User: The target is the universal stress protein from Halorientalis, possibly just one domain of it. Each chain is numbered from 1.
Target sequence: MVFLVPYDGSELSKAALERATDFASDEEIIALTVIPSGRHYAEMKGWTDETVAADDVQSRLEAEVADIAPQATFEVVRTESRPPSAKIAKIIRRKAIAHDASVVFLGSAHAGRRTSPVSSIGPGVVSDESYDVYLARTRN
Starting binder: SRERRLRAALRLLRRHRARLGEILLDEDGGVVYVFFALDGPPERRARLARRVARALEPAAERVDVFAADRPERAEEFAERERRRA
The complexes are modelled, and whether a mutation strengthens, weakens or leaves binding unchanged was also judged by computation, not measured. Take Glu61Lys in a binder loop with Asp64Asn and Ala68Trp on strand 3. How does that design compare with the starting one?

Advisor: It is a far poorer predicted binder, so the starting design remains the parent. There, Glu61 forms a salt bridge with the target's Arg139. Asp64 does the same with Arg19 and also hydrogen-bonds to Tyr134 and to the backbone of Arg137, while Ala68 packs against Asp132. The variant yields no reliable complex. Lysine would put a positive charge near Arg139, and asparagine has no charge to offer Arg19, which probably hurts, but the three effects can't be separated.

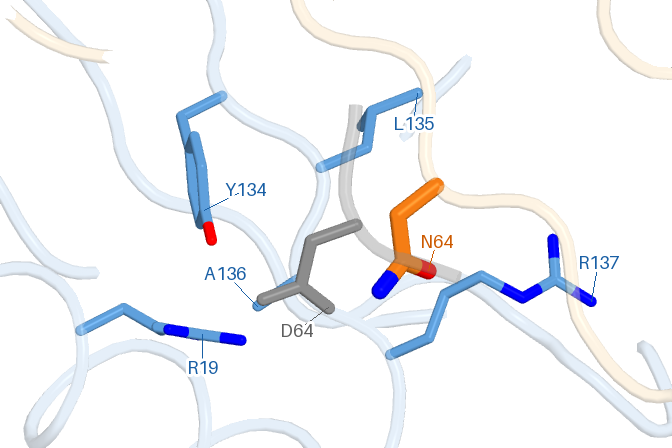
Asp64Asn with the old side chain in gray, the new one in orange and target residues, including Arg19, Tyr134 and Arg137, in blue. Only one of the repeated predictions is pictured each time, with dashes for its possible hydrogen bonds; the discussion ignores those that don't recur across predictions.

User: Next, Arg45Gln on helix 2, Val63Ile on strand 3 and Arg80Asp on helix 3?

Advisor: Predicted affinity is far lower, and the parent is unchanged. In the parent, Arg45 hydrogen-bonds to the backbone of the target's Tyr131, and Val63 only grazes Leu135 and Arg137. Arg80 packs on Phe23, hydrogen-bonds to its backbone and pairs with Glu27. With the mutations, the model finds no dependable pose. Aspartate at 80 would set a negative charge near Glu27, a likely contributor, though the trial doesn't isolate it.

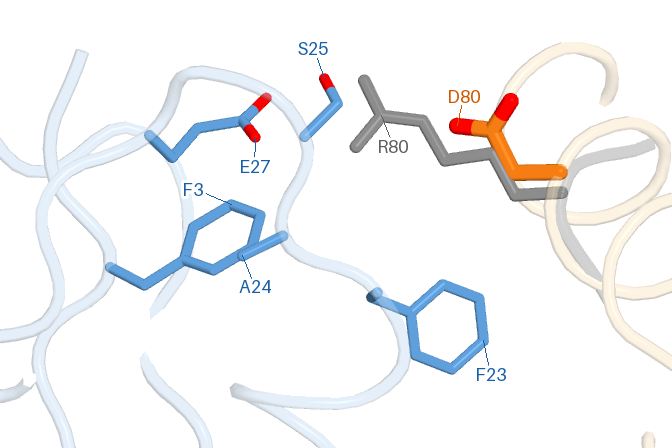
Arg80Asp laid onto the earlier design's pose, with the target's Phe23 and Glu27 among the residues drawn.

User: What about a single mutation on helix 3, Glu81Gln?

Advisor: This design is a far better predicted binder, and it becomes the new parent. Glu81 packs on the target's Phe23 and forms a salt bridge with Arg19. Gln81 keeps the packing but, being neutral, gives up the salt bridge. The listed contacts therefore don't explain the gain. They show only that the bridge from position 81 is dispensable; Asp64 also pairs with Arg19.

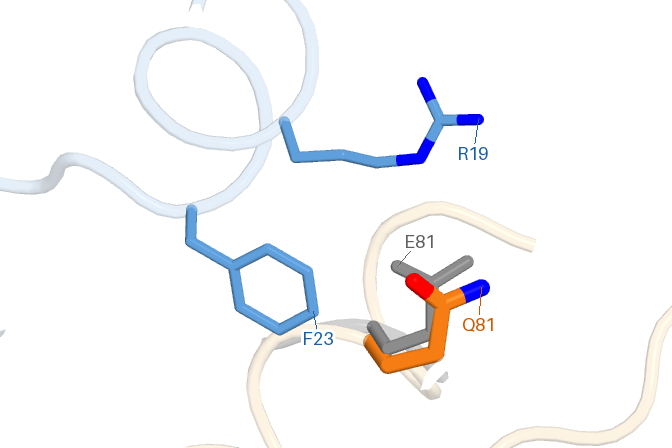
Glu81Gln beside the target's Arg19 and Phe23.

User: With Gln81 in place, consider Asp64Glu and Phe66Tyr on strand 3 plus Phe77Gln on helix 3.

Advisor: That combination is a far poorer predicted binder than the parent, so none of it is kept. Phe66 packs on the target's Val103, Asp132, Val133 and Tyr134, and Phe77 on Phe3, Phe23 and Val103. No trustworthy pose emerges for the variant. Glutamate keeps the charge of Asp64 but is longer; glutamine swaps an aromatic ring for a polar chain in a largely hydrophobic spot. The latter looks the more damaging, but that is an inference from a triple change.

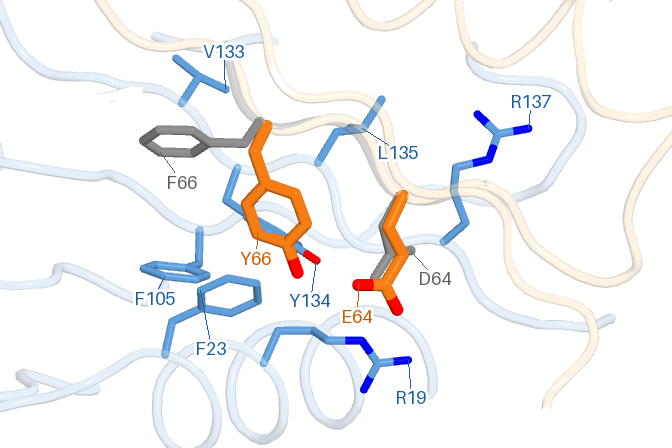
Asp64Glu and Phe66Tyr laid onto the earlier design's pose, with target residues including Arg19, Val133 and Tyr134.

User: And Arg73Leu alone, on helix 3?

Advisor: Predicted affinity falls by a large margin, and the parent stands. Arg73 forms a salt bridge with the target's Asp132. Leucine is uncharged and can't replace it, and the model no longer gives a confident complex. Since nothing else changes, the loss belongs to this position, and the missing positive charge is the likely reason.

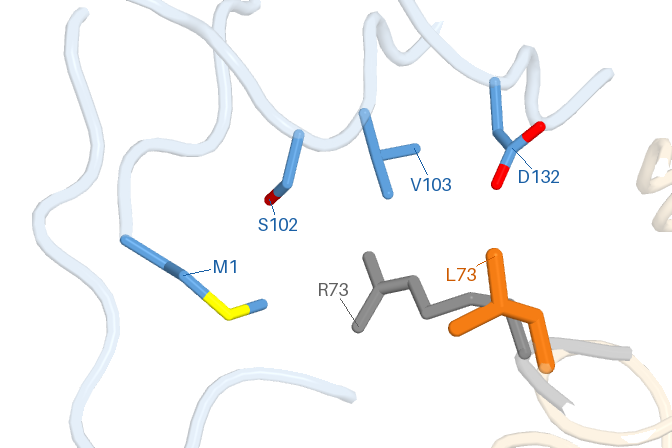
Arg73Leu near the target's Ser102, Val103 and Asp132.

User: Now three mutations on helix 2: Pro42Lys, Arg45Glu and Glu57Lys.

Advisor: The result is a far poorer predicted binder; the parent holds. Pro42 packs on the target's Glu129 and Tyr131, and Glu57 pairs with Arg137 and hydrogen-bonds to His110. Here a pose is predicted, but it shifts. Lys42 gains a salt bridge with Asp132 and a hydrogen bond to the backbone of Tyr131, yet Glu45 holds nothing steadily and Lys57 merely brushes Arg139. Elsewhere, Glu61 loses its salt bridge with Arg139 and Arg50 its packing on Leu135. The new contacts evidently don't make up for the old ones, though no single mutation can be blamed.

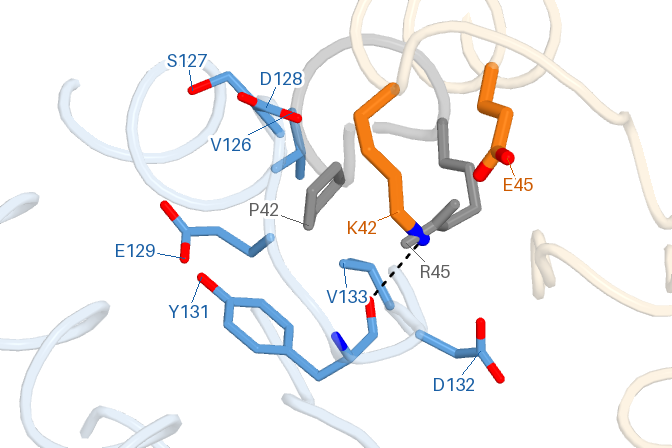
Pro42Lys and Arg45Glu, with the target's Glu129, Tyr131 and Asp132 among the residues drawn.

User: How does Glu43Arg on helix 2 do with Phe66Ile on strand 3 and Arg73Ile on helix 3?

Advisor: It is a much poorer predicted binder, and the parent stays. Glu43 makes only slight contact with the target's Pro117, so little is known to be at stake there. Phe66 and Arg73 do more, packing across Val133 and Tyr134 and pairing with Asp132. The variant has no pose worth trusting. Isoleucine at 73 removes the charge, just as leucine did, which may be enough to account for the drop.

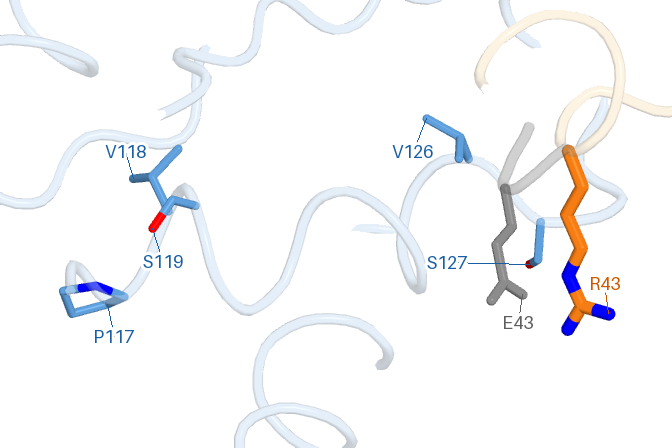
Glu43Arg near the target's Pro117, Val118 and Ser119.

User: Try Glu43Lys and Arg50Glu on helix 2 with Arg62Met on strand 3.

Advisor: Predicted affinity is about the same, and the parent is retained. Lys43 finds no lasting partner. Arg50 packs on the target's Gly112 and Leu135; Glu50 keeps Leu135 and adds a salt bridge with Arg137. Arg62 packs on Arg137 while sitting close to Arg19, another positive charge, and Met62 touches that area only lightly. Asp64 loses its hydrogen bond to the backbone of Arg137 but now packs on Arg19. Gains and losses seem to offset each other.

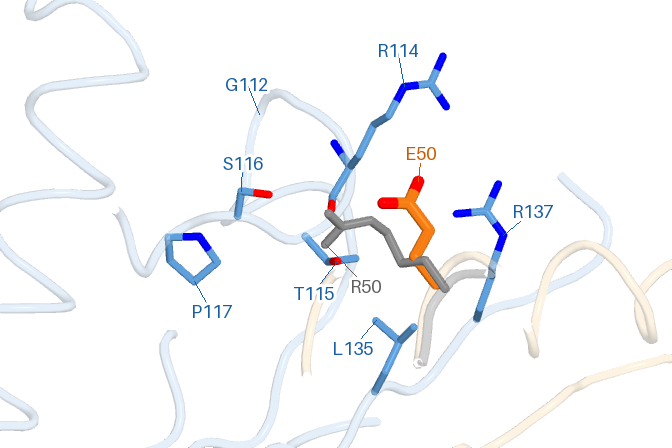
Arg50Glu, with the target's Gly112, Leu135 and Arg137 among the residues drawn.

User: Next come Arg45Lys, Ala46Glu and Glu57Gly, all on helix 2.

Advisor: This design is a better predicted binder, and all three mutations carry forward into the new parent. Lys45 keeps the hydrogen bond to the backbone of the target's Tyr131 and adds a salt bridge with Asp132 and packing on Val133. Ala46 hardly reaches the target, whereas Glu46 packs on Leu106, Ser120 and Ile121 and hydrogen-bonds to Ser120 and the backbone of Ile121. Gly57 gives up the contacts with His110 and Arg137. The longer, polar side chain at 46 plausibly helps, but the trial credits only the set.

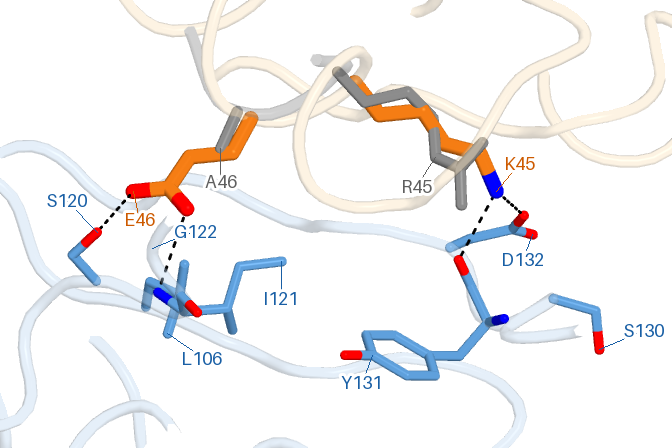
Ala46Glu and Arg45Lys, with the target's Ser120, Ile121, Tyr131 and Asp132 among the residues drawn.

User: From that parent, what does Lys45His do?

Advisor: It makes a poorer predicted binder, so Lys45 stays. His45 still packs on the target's Val133 but loses both the salt bridge with Asp132 and the hydrogen bond to the backbone of Tyr131. Its neighbour Glu46 also lets go of Ser120 and the backbone of Ile121. Histidine is shorter and usually neutral, so a weaker hold on Asp132 is a reasonable explanation.

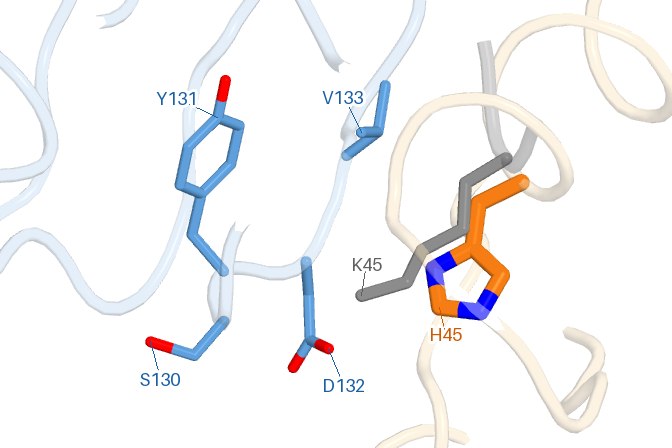
Lys45His with the target's Tyr131, Asp132 and Val133.

User: What of three tyrosines: Glu61Tyr in the loop, plus Arg73Tyr and Phe77Tyr on helix 3?

Advisor: Predicted affinity is far lower, and the parent is kept. In this parent, Glu61 pairs with the target's Arg139 and bonds backbone to backbone with Asn140, while Arg73 hydrogen-bonds to Ser102 besides its salt bridge with Asp132. The complex is no longer predicted with confidence. Tyrosine can supply neither charge, a probable cause; the added hydroxyl at 77 can't be judged separately.

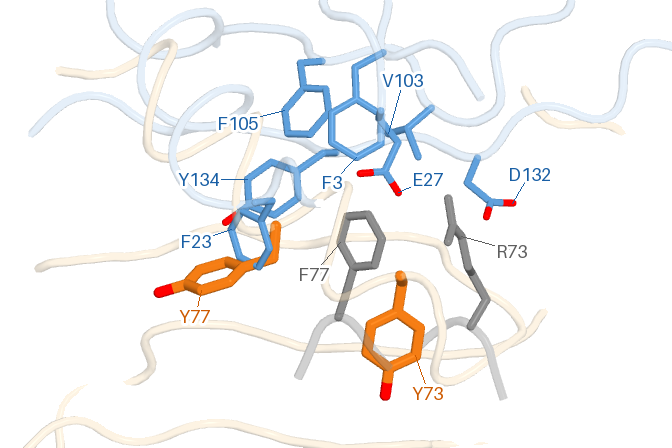
Phe77Tyr and Arg73Tyr laid onto the earlier design's pose, with the target's Phe3, Phe23 and Asp132 among the residues drawn.

User: Would Arg62Lys, on strand 3, matter?

Advisor: Hardly: the design is on a par with the parent in predicted affinity, and the parent isn't replaced. Arg62 packs on the target's Arg137 and Thr138, and Lys62 touches them only lightly. Arg84 gains packing on Phe23, while Arg50 loses its hydrogen bond to Ser108 and Ala53 its contacts with Arg137. Both side chains are positive and sit by a positive patch, so little was probably riding on this one.

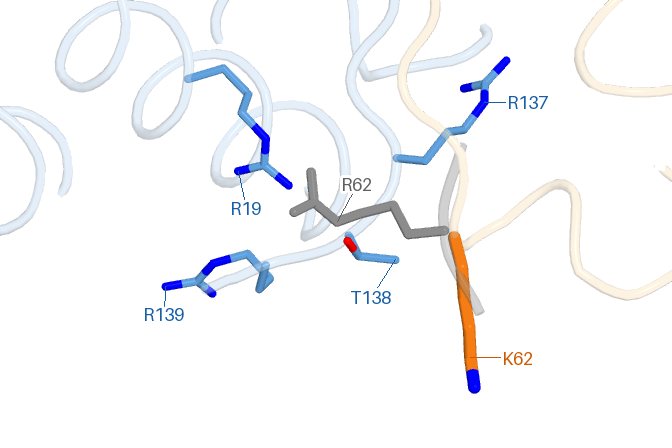
Arg62Lys among the target's Arg19, Arg137, Thr138 and Arg139.

User: Then Phe35Leu on strand 2, Asp64Thr on strand 3 and Phe77Tyr on helix 3?

Advisor: That is a far poorer predicted binder, and the parent remains. Phe35 and Phe77 both pack on the target's Phe23, and Asp64 holds Arg19, Tyr134 and the backbone of Arg137. No convincing pose survives the triple change. Threonine has no charge for Arg19, the likeliest weakness, though leucine also removes an aromatic ring from Phe23.

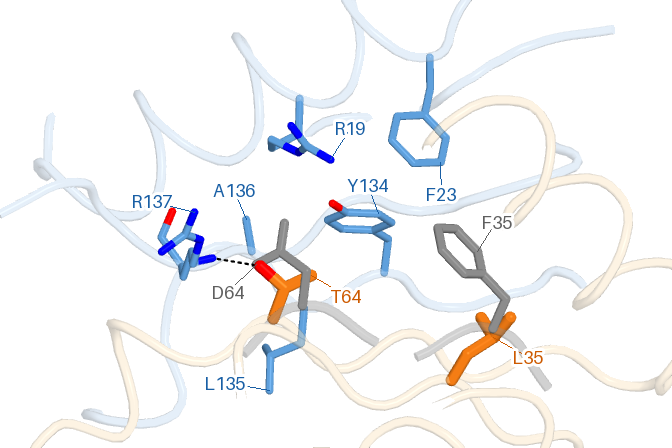
Asp64Thr and Phe35Leu, with the target's Arg19, Phe23 and Tyr134 among the residues drawn.

User: Consider Lys45Arg on helix 2, Phe66Lys on strand 3 and Arg73Ala on helix 3.

Advisor: Predicted affinity drops sharply; the parent is unchanged. Lys45Arg preserves the positive charge facing the target's Asp132. Phe66Lys places a charge where a ring packed on Val103, Val133 and Tyr134, and Arg73Ala removes the partner of Asp132 and Ser102. The model can't place this binder reliably. The changes at 66 and 73 are the likelier culprits, but they aren't tested apart here.

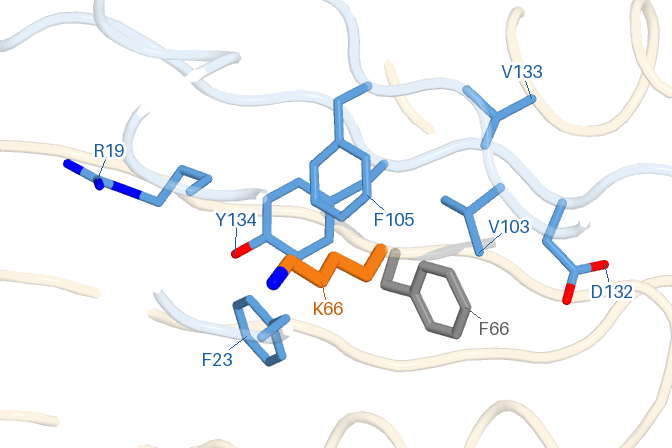
Phe66Lys laid onto the earlier design's pose, with the target's Val103, Val133 and Tyr134 among the residues drawn.

User: Back to position 62, now with the charge reversed: Arg62Asp.

Advisor: It is neither a better nor a poorer predicted binder, to any clear degree, so the parent keeps Arg62. Asp62 packs on the target's Arg139 instead of Arg137 and Thr138. Asp64 gains a salt bridge with Arg139, while Ala53 loses its backbone hydrogen bond to Arg137 and its packing there. A negative charge ought to suit this arginine-rich area, but any benefit appears to be cancelled.

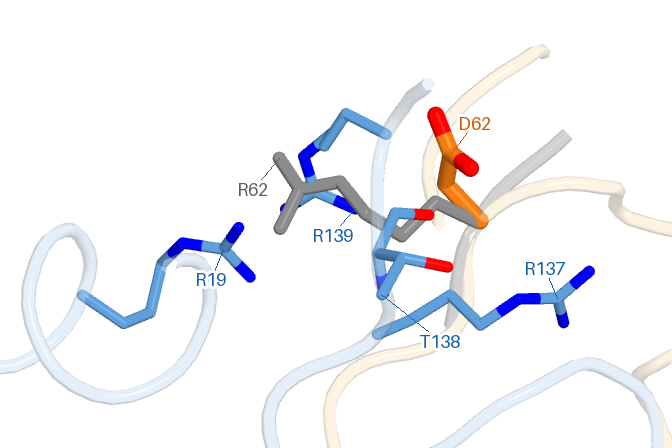
Arg62Asp among the target's Arg19, Arg137, Thr138 and Arg139.

User: And Phe35Tyr on strand 2 with Glu46Phe and Arg50His on helix 2?

Advisor: This one is a poorer predicted binder, and the parent stays. Tyr35 only skims the target's Phe23 and Tyr134. Phe46 packs on Leu106, Ser116 and Val133 but forfeits the hydrogen bonds to Ser120 and the backbone of Ile121. His50 keeps its packing on Leu135 yet loses its hydrogen bonds to Ser108 and the backbone of Ser119. Gln81 gains a hydrogen bond to Arg19. Lost polar contacts probably outweigh the new packing, with the blame shared among three mutations.

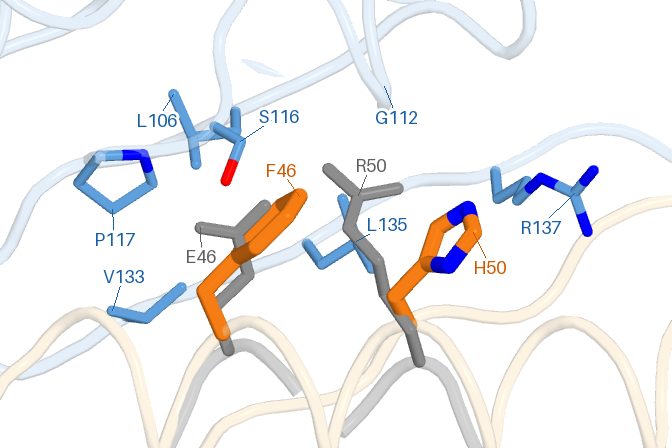
Glu46Phe and Arg50His, with the target's Leu106, Ser116, Val133 and Leu135 among the residues drawn.

User: Val63Gln, alone on strand 3?

Advisor: It is a far poorer predicted binder than the parent, and Val63 is kept. Valine only brushes the target's Leu135 and Arg137, yet with glutamine no solid pose is predicted. Such slight contacts don't explain so large a loss; all that is clear is that a polar side chain is poorly tolerated here.

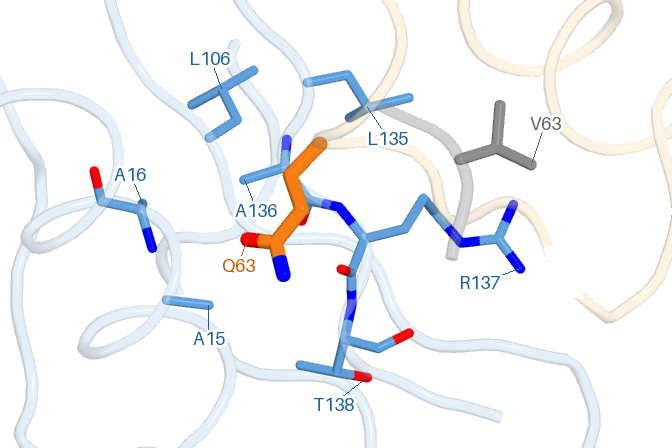
Val63Gln laid onto the earlier design's pose, with the target's Leu135 and Arg137 among the residues drawn.

User: Which design ends up best, and what does this target want from a binder?

Advisor: The best is the parent carrying Glu81Gln, Arg45Lys, Ala46Glu and Glu57Gly, a far better predicted binder than the starting design.
Final binder: SRERRLRAALRLLRRHRARLGEILLDEDGGVVYVFFALDGPPERKERLARRVARALGPAAERVDVFAADRPERAEEFAERQRRRA

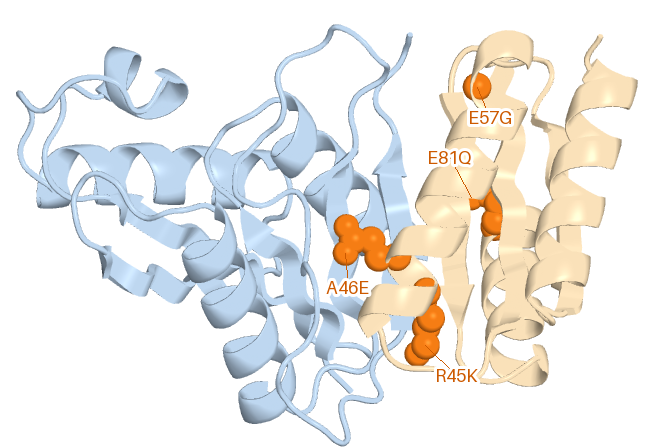
The whole final complex, with the target in pale blue, the binder in pale orange and the side chains that differ from the start as orange spheres.

The predictions favor a positive side chain facing the target's Asp132. Arg73 is the clearest case: leucine alone is ruinous, and every design with isoleucine, tyrosine or alanine there also fares far worse. Lys45 does a similar job, and histidine is a poorer substitute.

They also favor keeping Asp64 against Arg19, Tyr134 and the backbone of Arg137, and aromatic rings at 66 and 77 against the target's hydrophobic side chains. Every replacement tried at these three positions sits in a far poorer design, but always alongside other mutations, so the evidence is suggestive. The same caution covers Phe35 on Phe23, Arg80 beside Glu27 and Glu61 beside Arg139.

At 46, a glutamate that reaches Ser120 and Ile121 belongs to the improved set, though its own share is unproven. At 81, neutral glutamine is strongly favored over glutamate, for reasons the contacts don't reveal. Position 62 is forgiving: lysine and aspartate each leave the prediction about level.

What to avoid, then, is removing the positive charge at 73, weakening the one at 45, or putting a polar side chain at 63. Swapping the rings at 66 and 77 or the aspartate at 64 also looks risky.